# D-glucuronyl C5-epimerase and a minibinder, one mutant at a time

The target is D-glucuronyl C5-epimerase from Bacillales, possibly a single domain of it. The binder is a minibinder of 69 residues.

Target sequence: MRVVPLFQKTVAEGGVRAQFEGTYDFYEECPTTPSSFILNGFMFSLIGLYDLHTASNQEDAHHLFQSGMRTLKRMLPLYDLGNRTAYDLTHYTAASGGPNIAKWGYHITHIHLLEALNSIHQDDEFETTLHRWKGYLQGKSGGV

Starting binder sequence: SSRGARAFVRLFKMLFDGDADDEEIFRRAVSIFSEARPSGSPLFLSVLVKILKDNGYEELLERVERKLS

A model of the two together, with the target as the first chain:
């Protein structure tokens, strides 16, 4: 399986790796210029890297997973809109108008993906975020 | 993993954006589940099942399981 090299190559090199703030690795399954930072694809990629690591015990997959989890922790608040989640960050990267608000199906997807990642890499900020995002399904606001 | 993530994103666009008929959705789901089970992707499959169930696609899941059983 040649999946690991694809995660190590930048978008310009034909891979999926992008940088947030010059130091945080992001994996973009649908690369754009400028980067859009689509959240669900990123979290699915992290789950895939974890499964690859457990199946093959490849250290490169483990390192890519850990690097991506560090990025997720850094970027997660940027997707929290206070009553919904954003699908991507194009409002930051492309200077578009308002945020690209996730439809409720995508919002539910964000919750399940983050729950899965928290189950294998527990983090108090992830738990706080999950509490807020689940509350949004009930009409609550977490404040922005 | 990257290929799997793209397939999932496409499936969700078909489901949530309403761009595909039920048979195309079914074939895509069968393809995803059939590729993921032999490769040992247990967390990936578990999450997919949870997402589909919470979005009301239990009938799709049952149909996929019958096809692959």
């Amino acid at each position: 399986m040649r999946v690991v090299p694809l995660f190590q190559k930048t978008v310009a090199e034909g891979g999926v790796r992008a940088q947030f703030e010059g130091t945080y690795d992001f994996y973009e399954e649908c690369p754009t210029t400028p980067s859009s930072f689509i959240l669900n694809g990123f979290m699915f990629s992290l789950i895939g890297l974890y499964d690859l690591h457990t199946a093959s015990n490849q250290e490169d997959a483990h390192h890519l997973f850990q690097s991506g989890m560090r990025t997720l922790k850094r970027m997660l608040p940027l997707y929290d809109l206070g009553n919904r989640t954003a699908y991507d960050l194009t409002h930051y990267t492309a200077a578009s108008g308002g945020p690209n608000i996730a439809k409720w199906g995508y919002h539910i997807t964000h919750i399940h993906l983050l729950e899965a990642l928290n189950s294998i890499h527990q983090d108090d900020e992830f738990e706080t975020t999950l509490h807020r995002w689940k509350g949004y399904l009930q009409g609550k606001s977490g404040g922005v | 993993s990257s290929r799997g993530a793209r397939a999932f994103v496409r499936l969700f666009k078909m489901l949530f954006d309403g761009d595909a008929d039920d048979e195309e959705i079914f074939r895509r789901a069968v393809s995803i589940f059939s590729e993921a089970r032999p490769s040992g992707s247990p967390l990936f499959l578990s999450v997919l099942v949870k997402i589909l169930k919470d979005n009301g696609y239990e009938e799709l899941l049952e149909r996929v399981e019958r096809k692959l059983s």

Every structure and every outcome here is computed; no laboratory affinity measurement supports them.

## 1. Val9→Glu + Phe12→Leu

Both residues sit on the binder's helix 1. Relative to the starting design, is the Val9→Glu + Phe12→Leu mutant a tighter or a looser binder of the target?

Result: Tighter, by prediction, and both mutations are carried forward. Val9 only grazes target Asn40, Gly41 and Tyr87. Glu9 rests against target Glu29 and Phe44 and hydrogen-bonds to the backbone of Gly41. That new bond may help, though Glu9 also sits near the like charge of Glu29. Leu12 keeps Phe12's contact with target Phe44 but loses the one with Thr109. The two mutations' effects can't be separated.

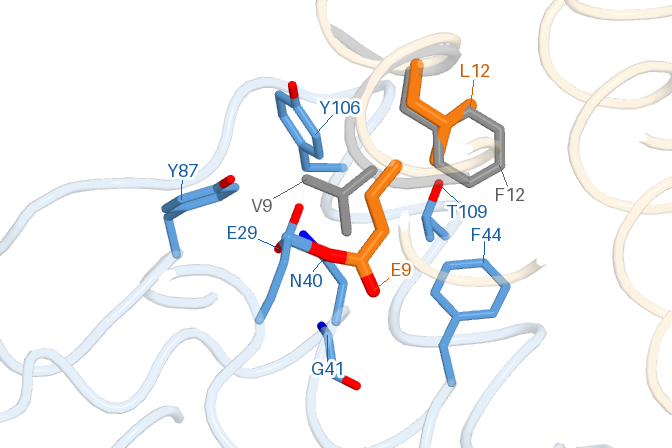
Val9→Glu and Phe12→Leu, with the old side chains in gray, the new ones in orange and target residues including Glu29, Gly41, Phe44 and Thr109 in blue. The close-ups each come from a single predicted structure, whose polar contacts are dashed; the discussion ignores those that don't recur across predictions.

## 2. Ser41→Ala

Ser41 lies in a binder loop, against target Asp51. What's the predicted verdict on Ser41→Ala?

Result: Indifferent, with no real change expected, so Ser41 stays. Ala41 makes only a light contact with Asp51. The serine's hydroxyl forms no hydrogen bond to the target in the model, which may be why losing it costs little.

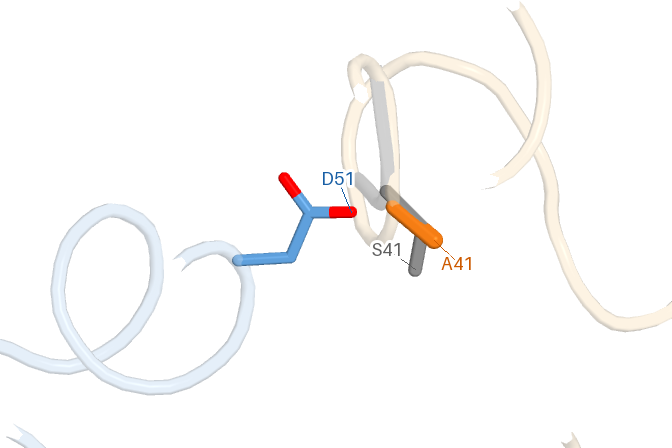
Ser41→Ala beside target Asp51.

## 3. Arg6→Glu + Leu12→Met + Asp54→Ser

Arg6 and Leu12 are on helix 1, Asp54 on helix 3. Does this triple mutant bind the target better or worse than the best design so far?

Result: Better, according to the prediction, and all three mutations are kept. Glu6 skims target Glu29 and Cys30, Met12 lightly meets Tyr106 and Thr109, and Ser54 preserves Asp54's hydrogen bond and contact with His112. Nearby, binder Ala5 gains Glu29 and Ser45, while Glu9 moves out of Glu29's reach, which may ease a clash of like charges. No single mutation can claim the gain.

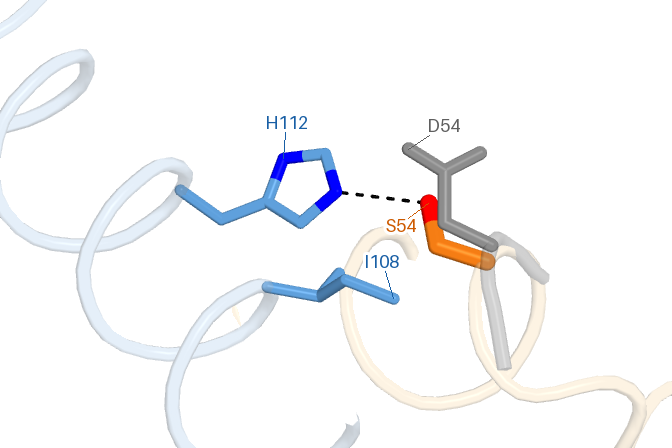
Asp54→Ser, with target Ile108 and His112.

## 4. Phe8→Ala

Phe8, on helix 1, touches target Asn40, Phe44, Thr109 and Leu113. What is the expected binding outcome of Phe8→Ala relative to the best design so far?

Result: Likely improved, and Ala8 is carried forward. Ala8 keeps only the contact with target Phe44, yet binder Met12 now lies against Phe44, Tyr106 and Thr109. A plausible reading is that the smaller side chain leaves room for Met12. As the only mutation here, Phe8→Ala accounts for the predicted gain.

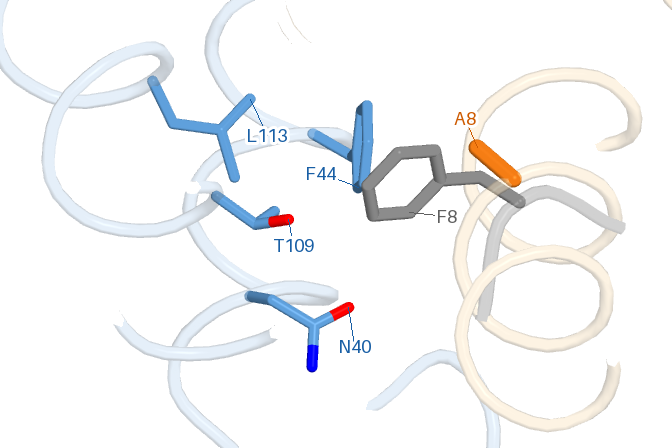
Phe8→Ala, with target Asn40, Phe44, Thr109 and Leu113.

## 5. Glu9→Asp + Phe44→Tyr + Asn55→Met

Glu9 is on helix 1 and now touches target Cys30 and Gly41; Phe44 and Asn55 are on helix 3. Quick sanity check on this triple mutant: gain, loss or wash?

Result: Loss, and a large one in the prediction; none of the three is kept. Asp9 hydrogen-bonds to target Asn40 and Tyr87 but sits close to Glu29, another negative charge. Tyr44 retains Phe44's contacts, and Met55 adds Gly105 to Ile108. Binder Ala5 and Glu6 lose their hold on Glu29. These mixed contacts don't fully explain so large a drop.

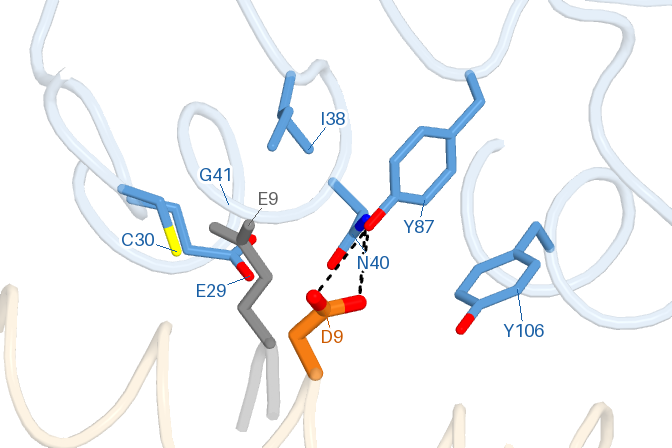
Glu9→Asp, with target residues including Glu29, Cys30, Asn40, Gly41 and Tyr87.

## 6. Glu9→Tyr + Ser41→Arg + Asn55→Leu

Here helix 1, the loop and helix 3 each change once. Relative to the best design so far, is this mutant a tighter or a looser binder?

Result: Far looser, by prediction, so the design stays as it was. The model offers no trustworthy placement for the mutant, so no new contacts can be read. Tyr9 replaces a charged side chain with a bulky aromatic one, but the blame can't be assigned to it or to either partner.

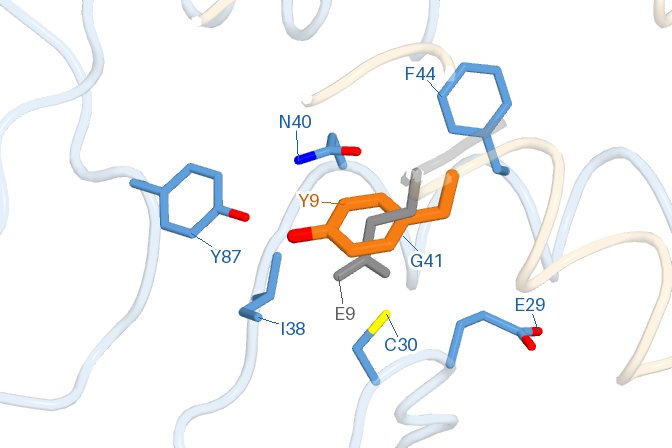
Glu9→Tyr laid onto the earlier design's pose, with target residues including Glu29, Cys30, Asn40 and Gly41.

## 7. Phe44→Thr

Binder Phe44, on helix 3, stacks its side chain against the target's own Phe44, while its backbone hydrogen-bonds to target Asp51. What's the predicted verdict on Phe44→Thr?

Result: Strongly unfavorable, with much weaker binding expected; Phe44 stays. No reliable pose emerges. Threonine is smaller, more polar and not aromatic, so it probably can't replace the phenylalanine's greasy contact. This mutation stands alone, so the predicted loss belongs to it.

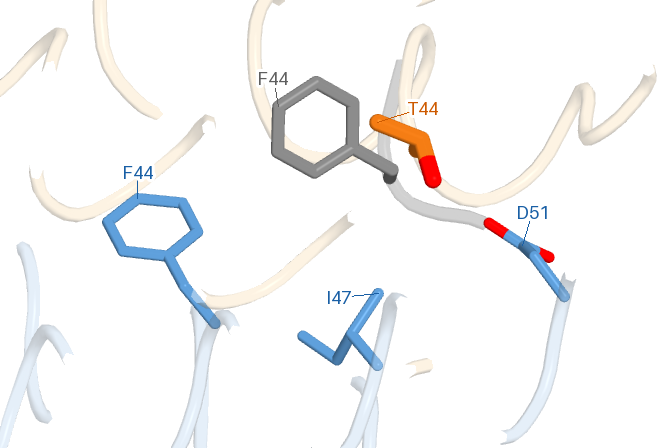
Phe44→Thr laid onto the earlier design's pose, with target Phe44, Ile47 and Asp51.

## 8. Glu6→Tyr + Glu9→Leu + Val47→Ile

Glu6 and Glu9 are on helix 1, Val47 on helix 3. Does this mutant bind the target better or worse than the best design so far?

Result: Much worse, the prediction says, and nothing is kept. Tyr6 gives up Glu29 for faint contacts with target Val16 and Ser45. Leu9 meets Asn40, Gly41 and Phe44, and Ile47 adds target Ile47 to Val47's contacts. Binder Lys13 even gains a salt bridge with Glu29. Ala5 loses Glu29 and Ser45, but the contacts as a whole don't account for the size of the loss.

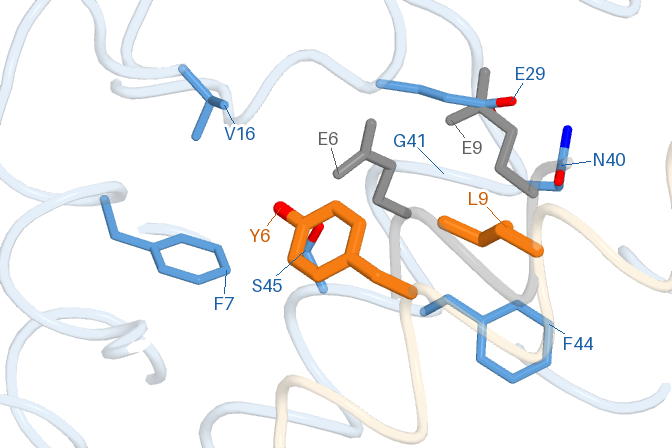
Glu9→Leu and Glu6→Tyr, with target residues including Val16, Glu29, Asn40, Gly41 and Phe44.

## 9. Leu43→Arg

Leu43, on helix 3, touches target Ile47, Tyr50, Ala116 and Ile120, and its backbone hydrogen-bonds to Asp51. What is the expected binding outcome of Leu43→Arg?

Result: Likely comparable to the best design so far, so Leu43 remains. Arg43 gives up Ile47 and Ala116 but keeps Tyr50, Ile120 and the backbone bond. It also forms a salt bridge with Asp51, an attraction of opposite charges that may offset the lost greasy contact.

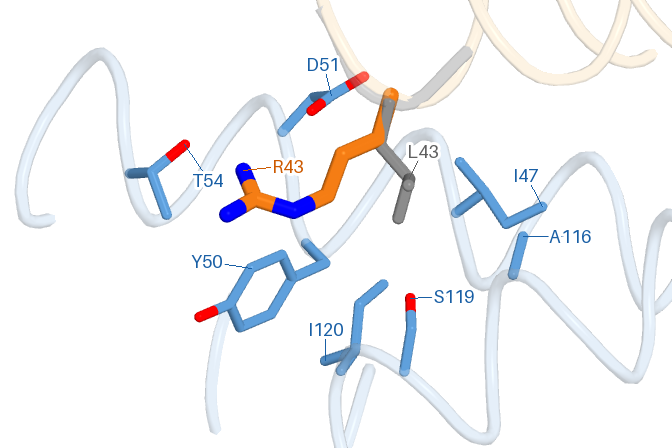
Leu43→Arg, with target residues including Ile47, Tyr50, Asp51 and Ile120.

## 10. Phe16→Trp + Lys50→Ile

Phe16, on helix 1, rests on target Gly105 and Tyr106; Lys50, on helix 3, lies along His112. Quick sanity check on the double mutant: gain, loss or wash?

Result: Loss, predicted to be large, and neither mutation is kept. The mutant has no dependable pose. Tryptophan is bulkier than phenylalanine, and isoleucine lacks lysine's charge; either change could matter, and the pair can't be untangled.

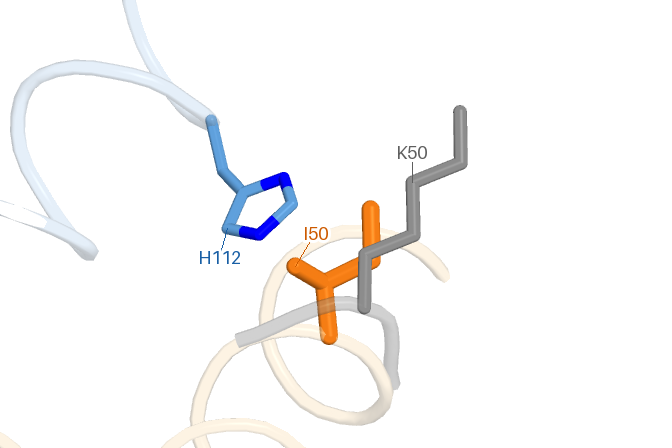
Lys50→Ile laid onto the earlier design's pose, with target His112.

## 11. Pro42→Ile + Phe44→Tyr

Both residues are on helix 3, where Pro42 just brushes target Asp51. Relative to the best design so far, is this mutant a tighter or a looser binder?

Result: Far looser, by prediction, and the design is unchanged. Again there is no pose to rely on. Tyr44 stays aromatic but brings a polar hydroxyl to a spot facing target Phe44, a possible cost. Ile42 could equally be responsible.

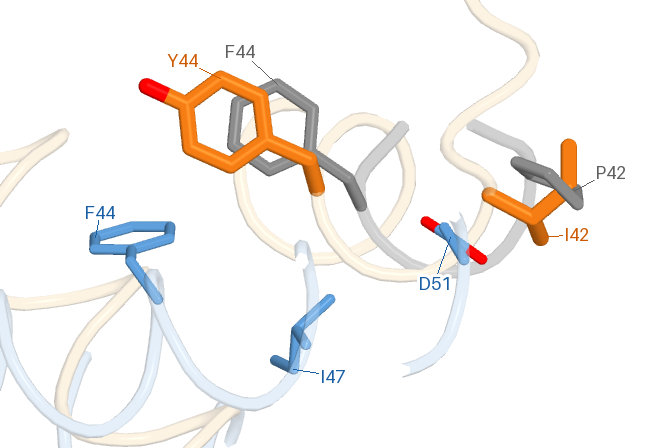
Pro42→Ile and Phe44→Tyr laid onto the earlier design's pose, with target Phe44, Ile47 and Asp51.

## 12. Ala8→Gly + Glu9→Lys + Ile51→Met

Ala8 and Glu9 are on helix 1. Ile51, on helix 3, touches target Phe44, Thr109, His112 and Leu113. What's the predicted verdict on this mutant?

Result: Strongly unfavorable, with much weaker binding expected; all three are dropped. Gly8 has no lasting contact with the target, and Met51 only lightly meets Thr109 and His112. Lys9 reaches Glu29 and Phe44, and binder Lys13 gains a salt bridge with Glu29. The lost nonpolar contact may outweigh these gains, but no one mutation can be singled out.

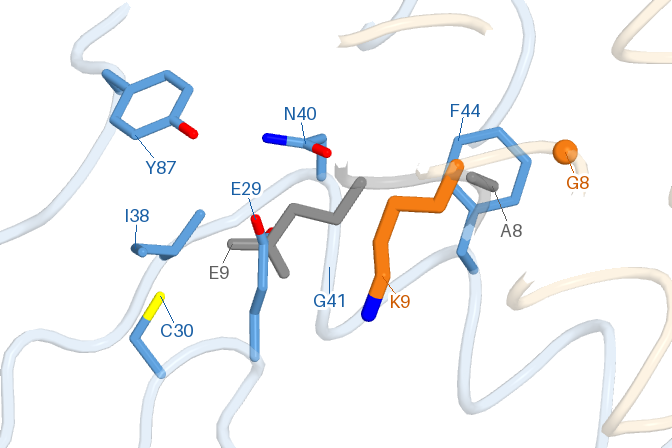
Glu9→Lys and Ala8→Gly, with target residues including Glu29, Cys30, Gly41 and Phe44.

## 13. Glu6→Val + Lys13→Arg + Leu43→Gln

Glu6 and Lys13 are on helix 1, Leu43 on helix 3. Does this mutant bind the target better or worse than the best design so far?

Result: Much worse in the prediction, so nothing changes. The model can't settle on a pose. Gln43 is polar like Arg43 but has no charge to pair with target Asp51, which may count against it. The other two mutations leave that open.

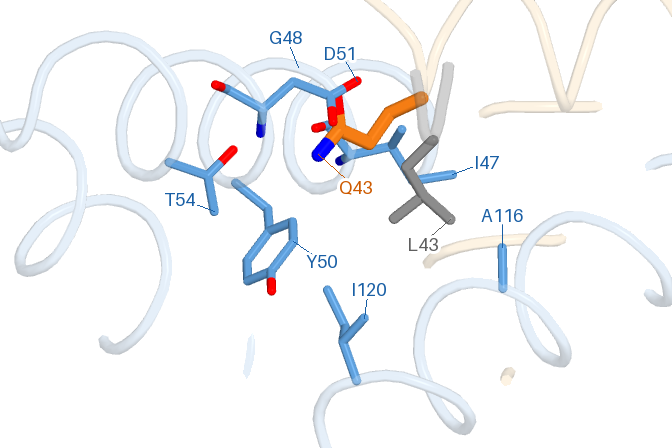
Leu43→Gln laid onto the earlier design's pose, with target residues including Ile47, Tyr50, Asp51 and Ile120.

## 14. Lys50→Arg

Lys50, on helix 3, lies against target His112. What is the expected binding outcome of Lys50→Arg?

Result: Likely severely impaired, so Lys50 stays. The positive charge is preserved, so its loss can't be the cause. Arginine's larger end group may fit poorly, but without a credible pose the contacts don't explain the result.

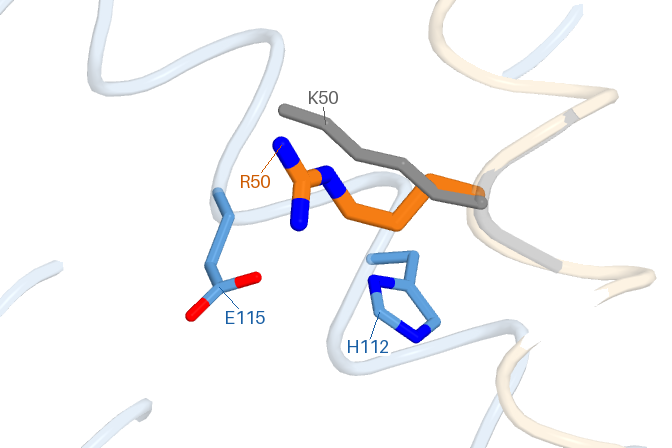
Lys50→Arg laid onto the earlier design's pose, with target His112 and Glu115.

## 15. Lys13→Pro + Lys50→Val

Lys13, on helix 1, makes glancing contact with target Tyr87 and Tyr106. Quick sanity check on this double mutant: gain, loss or wash?

Result: Loss, again predicted to be large, and both lysines stay. The binder shifts on the target: Ser2 leaves Phe7, and Ala5 leaves Glu29 and Ser45. Val50 still touches His112. Proline commonly disrupts helices, so Pro13 may contribute, though Val50 came with it.

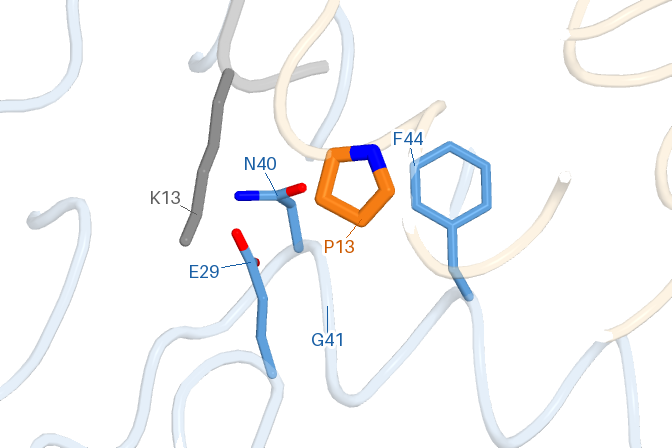
Lys13→Pro, with the old binder laid onto the new pose and target Glu29, Asn40, Gly41 and Phe44.

## 16. Arg10→Lys + Pro42→Lys

Arg10, on helix 1, rests on target Cys30; Pro42 is on helix 3. Relative to the best design so far, is this mutant a tighter or a looser binder?

Result: Neither; predicted affinity matches, and the design stays put. Lys10 keeps the contact with Cys30, and Lys42 still only brushes Asp51. Lysine also preserves arginine's positive charge, consistent with a neutral result.

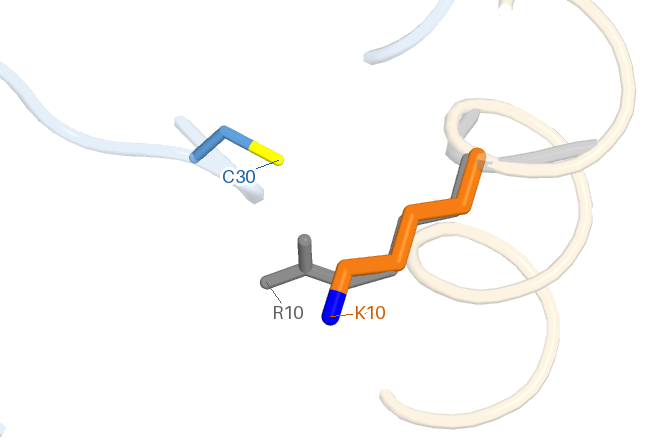
Arg10→Lys, with target Cys30.

## 17. Arg3→Thr + Phe16→Leu + Pro42→Arg

Arg3 and Phe16 are on helix 1, Pro42 on helix 3. What's the predicted verdict on this mutant?

Result: Indifferent, with no real change expected; none is carried forward. Thr3 touches target Phe7 and Gly48, Leu16 keeps Gly105 and Tyr106, and the backbones of Leu16 and Arg42 hydrogen-bond to Lys103 and Asp51. Meanwhile Met12 loses Tyr106 and Thr109. Gains and losses may roughly cancel.

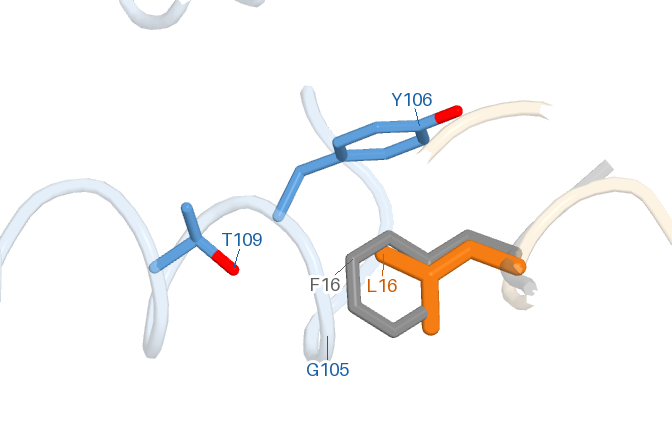
Phe16→Leu, with target Gly105, Tyr106 and Thr109.

## 18. Lys13→Phe

Does swapping Lys13 for phenylalanine leave the binder binding the target better or worse than the best design so far?

Result: Neither; predicted binding looks about equal, and Lys13 stays. Phe13 still grazes Tyr106 but loses Tyr87. With so little contact either way, the side chain's identity probably matters little here.

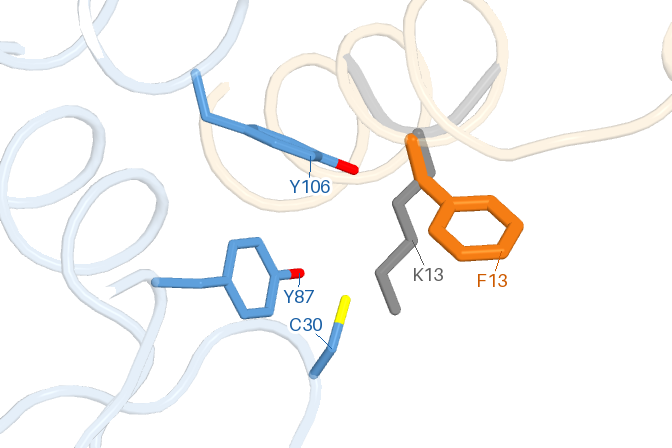
Lys13→Phe, with target Cys30, Tyr87 and Tyr106.

## The best design

The overall best is the Phe8→Ala mutant of trial 4. It differs from the start by Arg6→Glu, Phe8→Ala, Val9→Glu, Phe12→Met and Asp54→Ser, and is predicted to bind far better.

Final binder sequence: SSRGAEAAERLMKMLFDGDADDEEIFRRAVSIFSEARPSGSPLFLSVLVKILKSNGYEELLERVERKLS

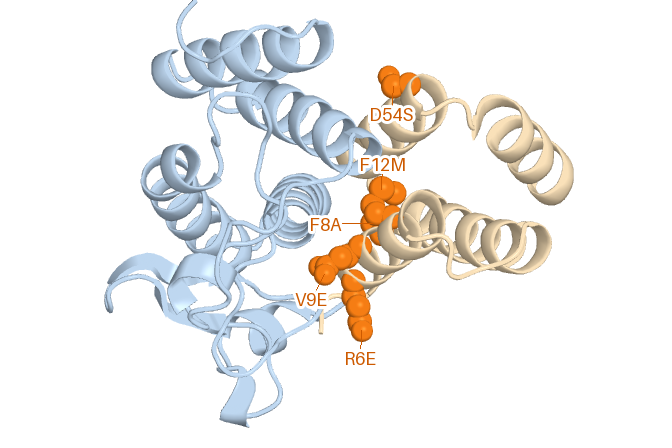
The whole final complex, with the target in pale blue, the binder in pale orange and the changed side chains as orange spheres.

## What this target wants from a binder

The predictions favor a compact, mostly nonpolar core around target Phe44. On helix 1, position 8 wants a small side chain: alanine beats phenylalanine on its own, while glycine appears only in a losing combination. Position 12 does well with flexible, nonpolar methionine, although it arrived with other mutations. On helix 3, position 44 wants phenylalanine. Threonine alone is predicted to be very costly, and tyrosine fails in both combinations that include it.

Keep lysine at position 50, facing His112, since even arginine alone is expected to hurt badly. Keep glutamate at position 9 too: aspartate, tyrosine, leucine and lysine all lose there, though always with companions. Serine at position 54 holds its hydrogen bond to His112. Position 43 accepts leucine or arginine, either greasy contact or a charge paired with Asp51; glutamine remains doubtful.

The edges look more forgiving. Alanine at 41, phenylalanine at 13, and lysine or arginine at 42 all appear in neutral mutants. What to avoid, on these predictions, is disturbing Phe44 or Lys50, or putting bulk back at position 8. Proline within helix 1 is a reasonable further caution, but not an isolated finding.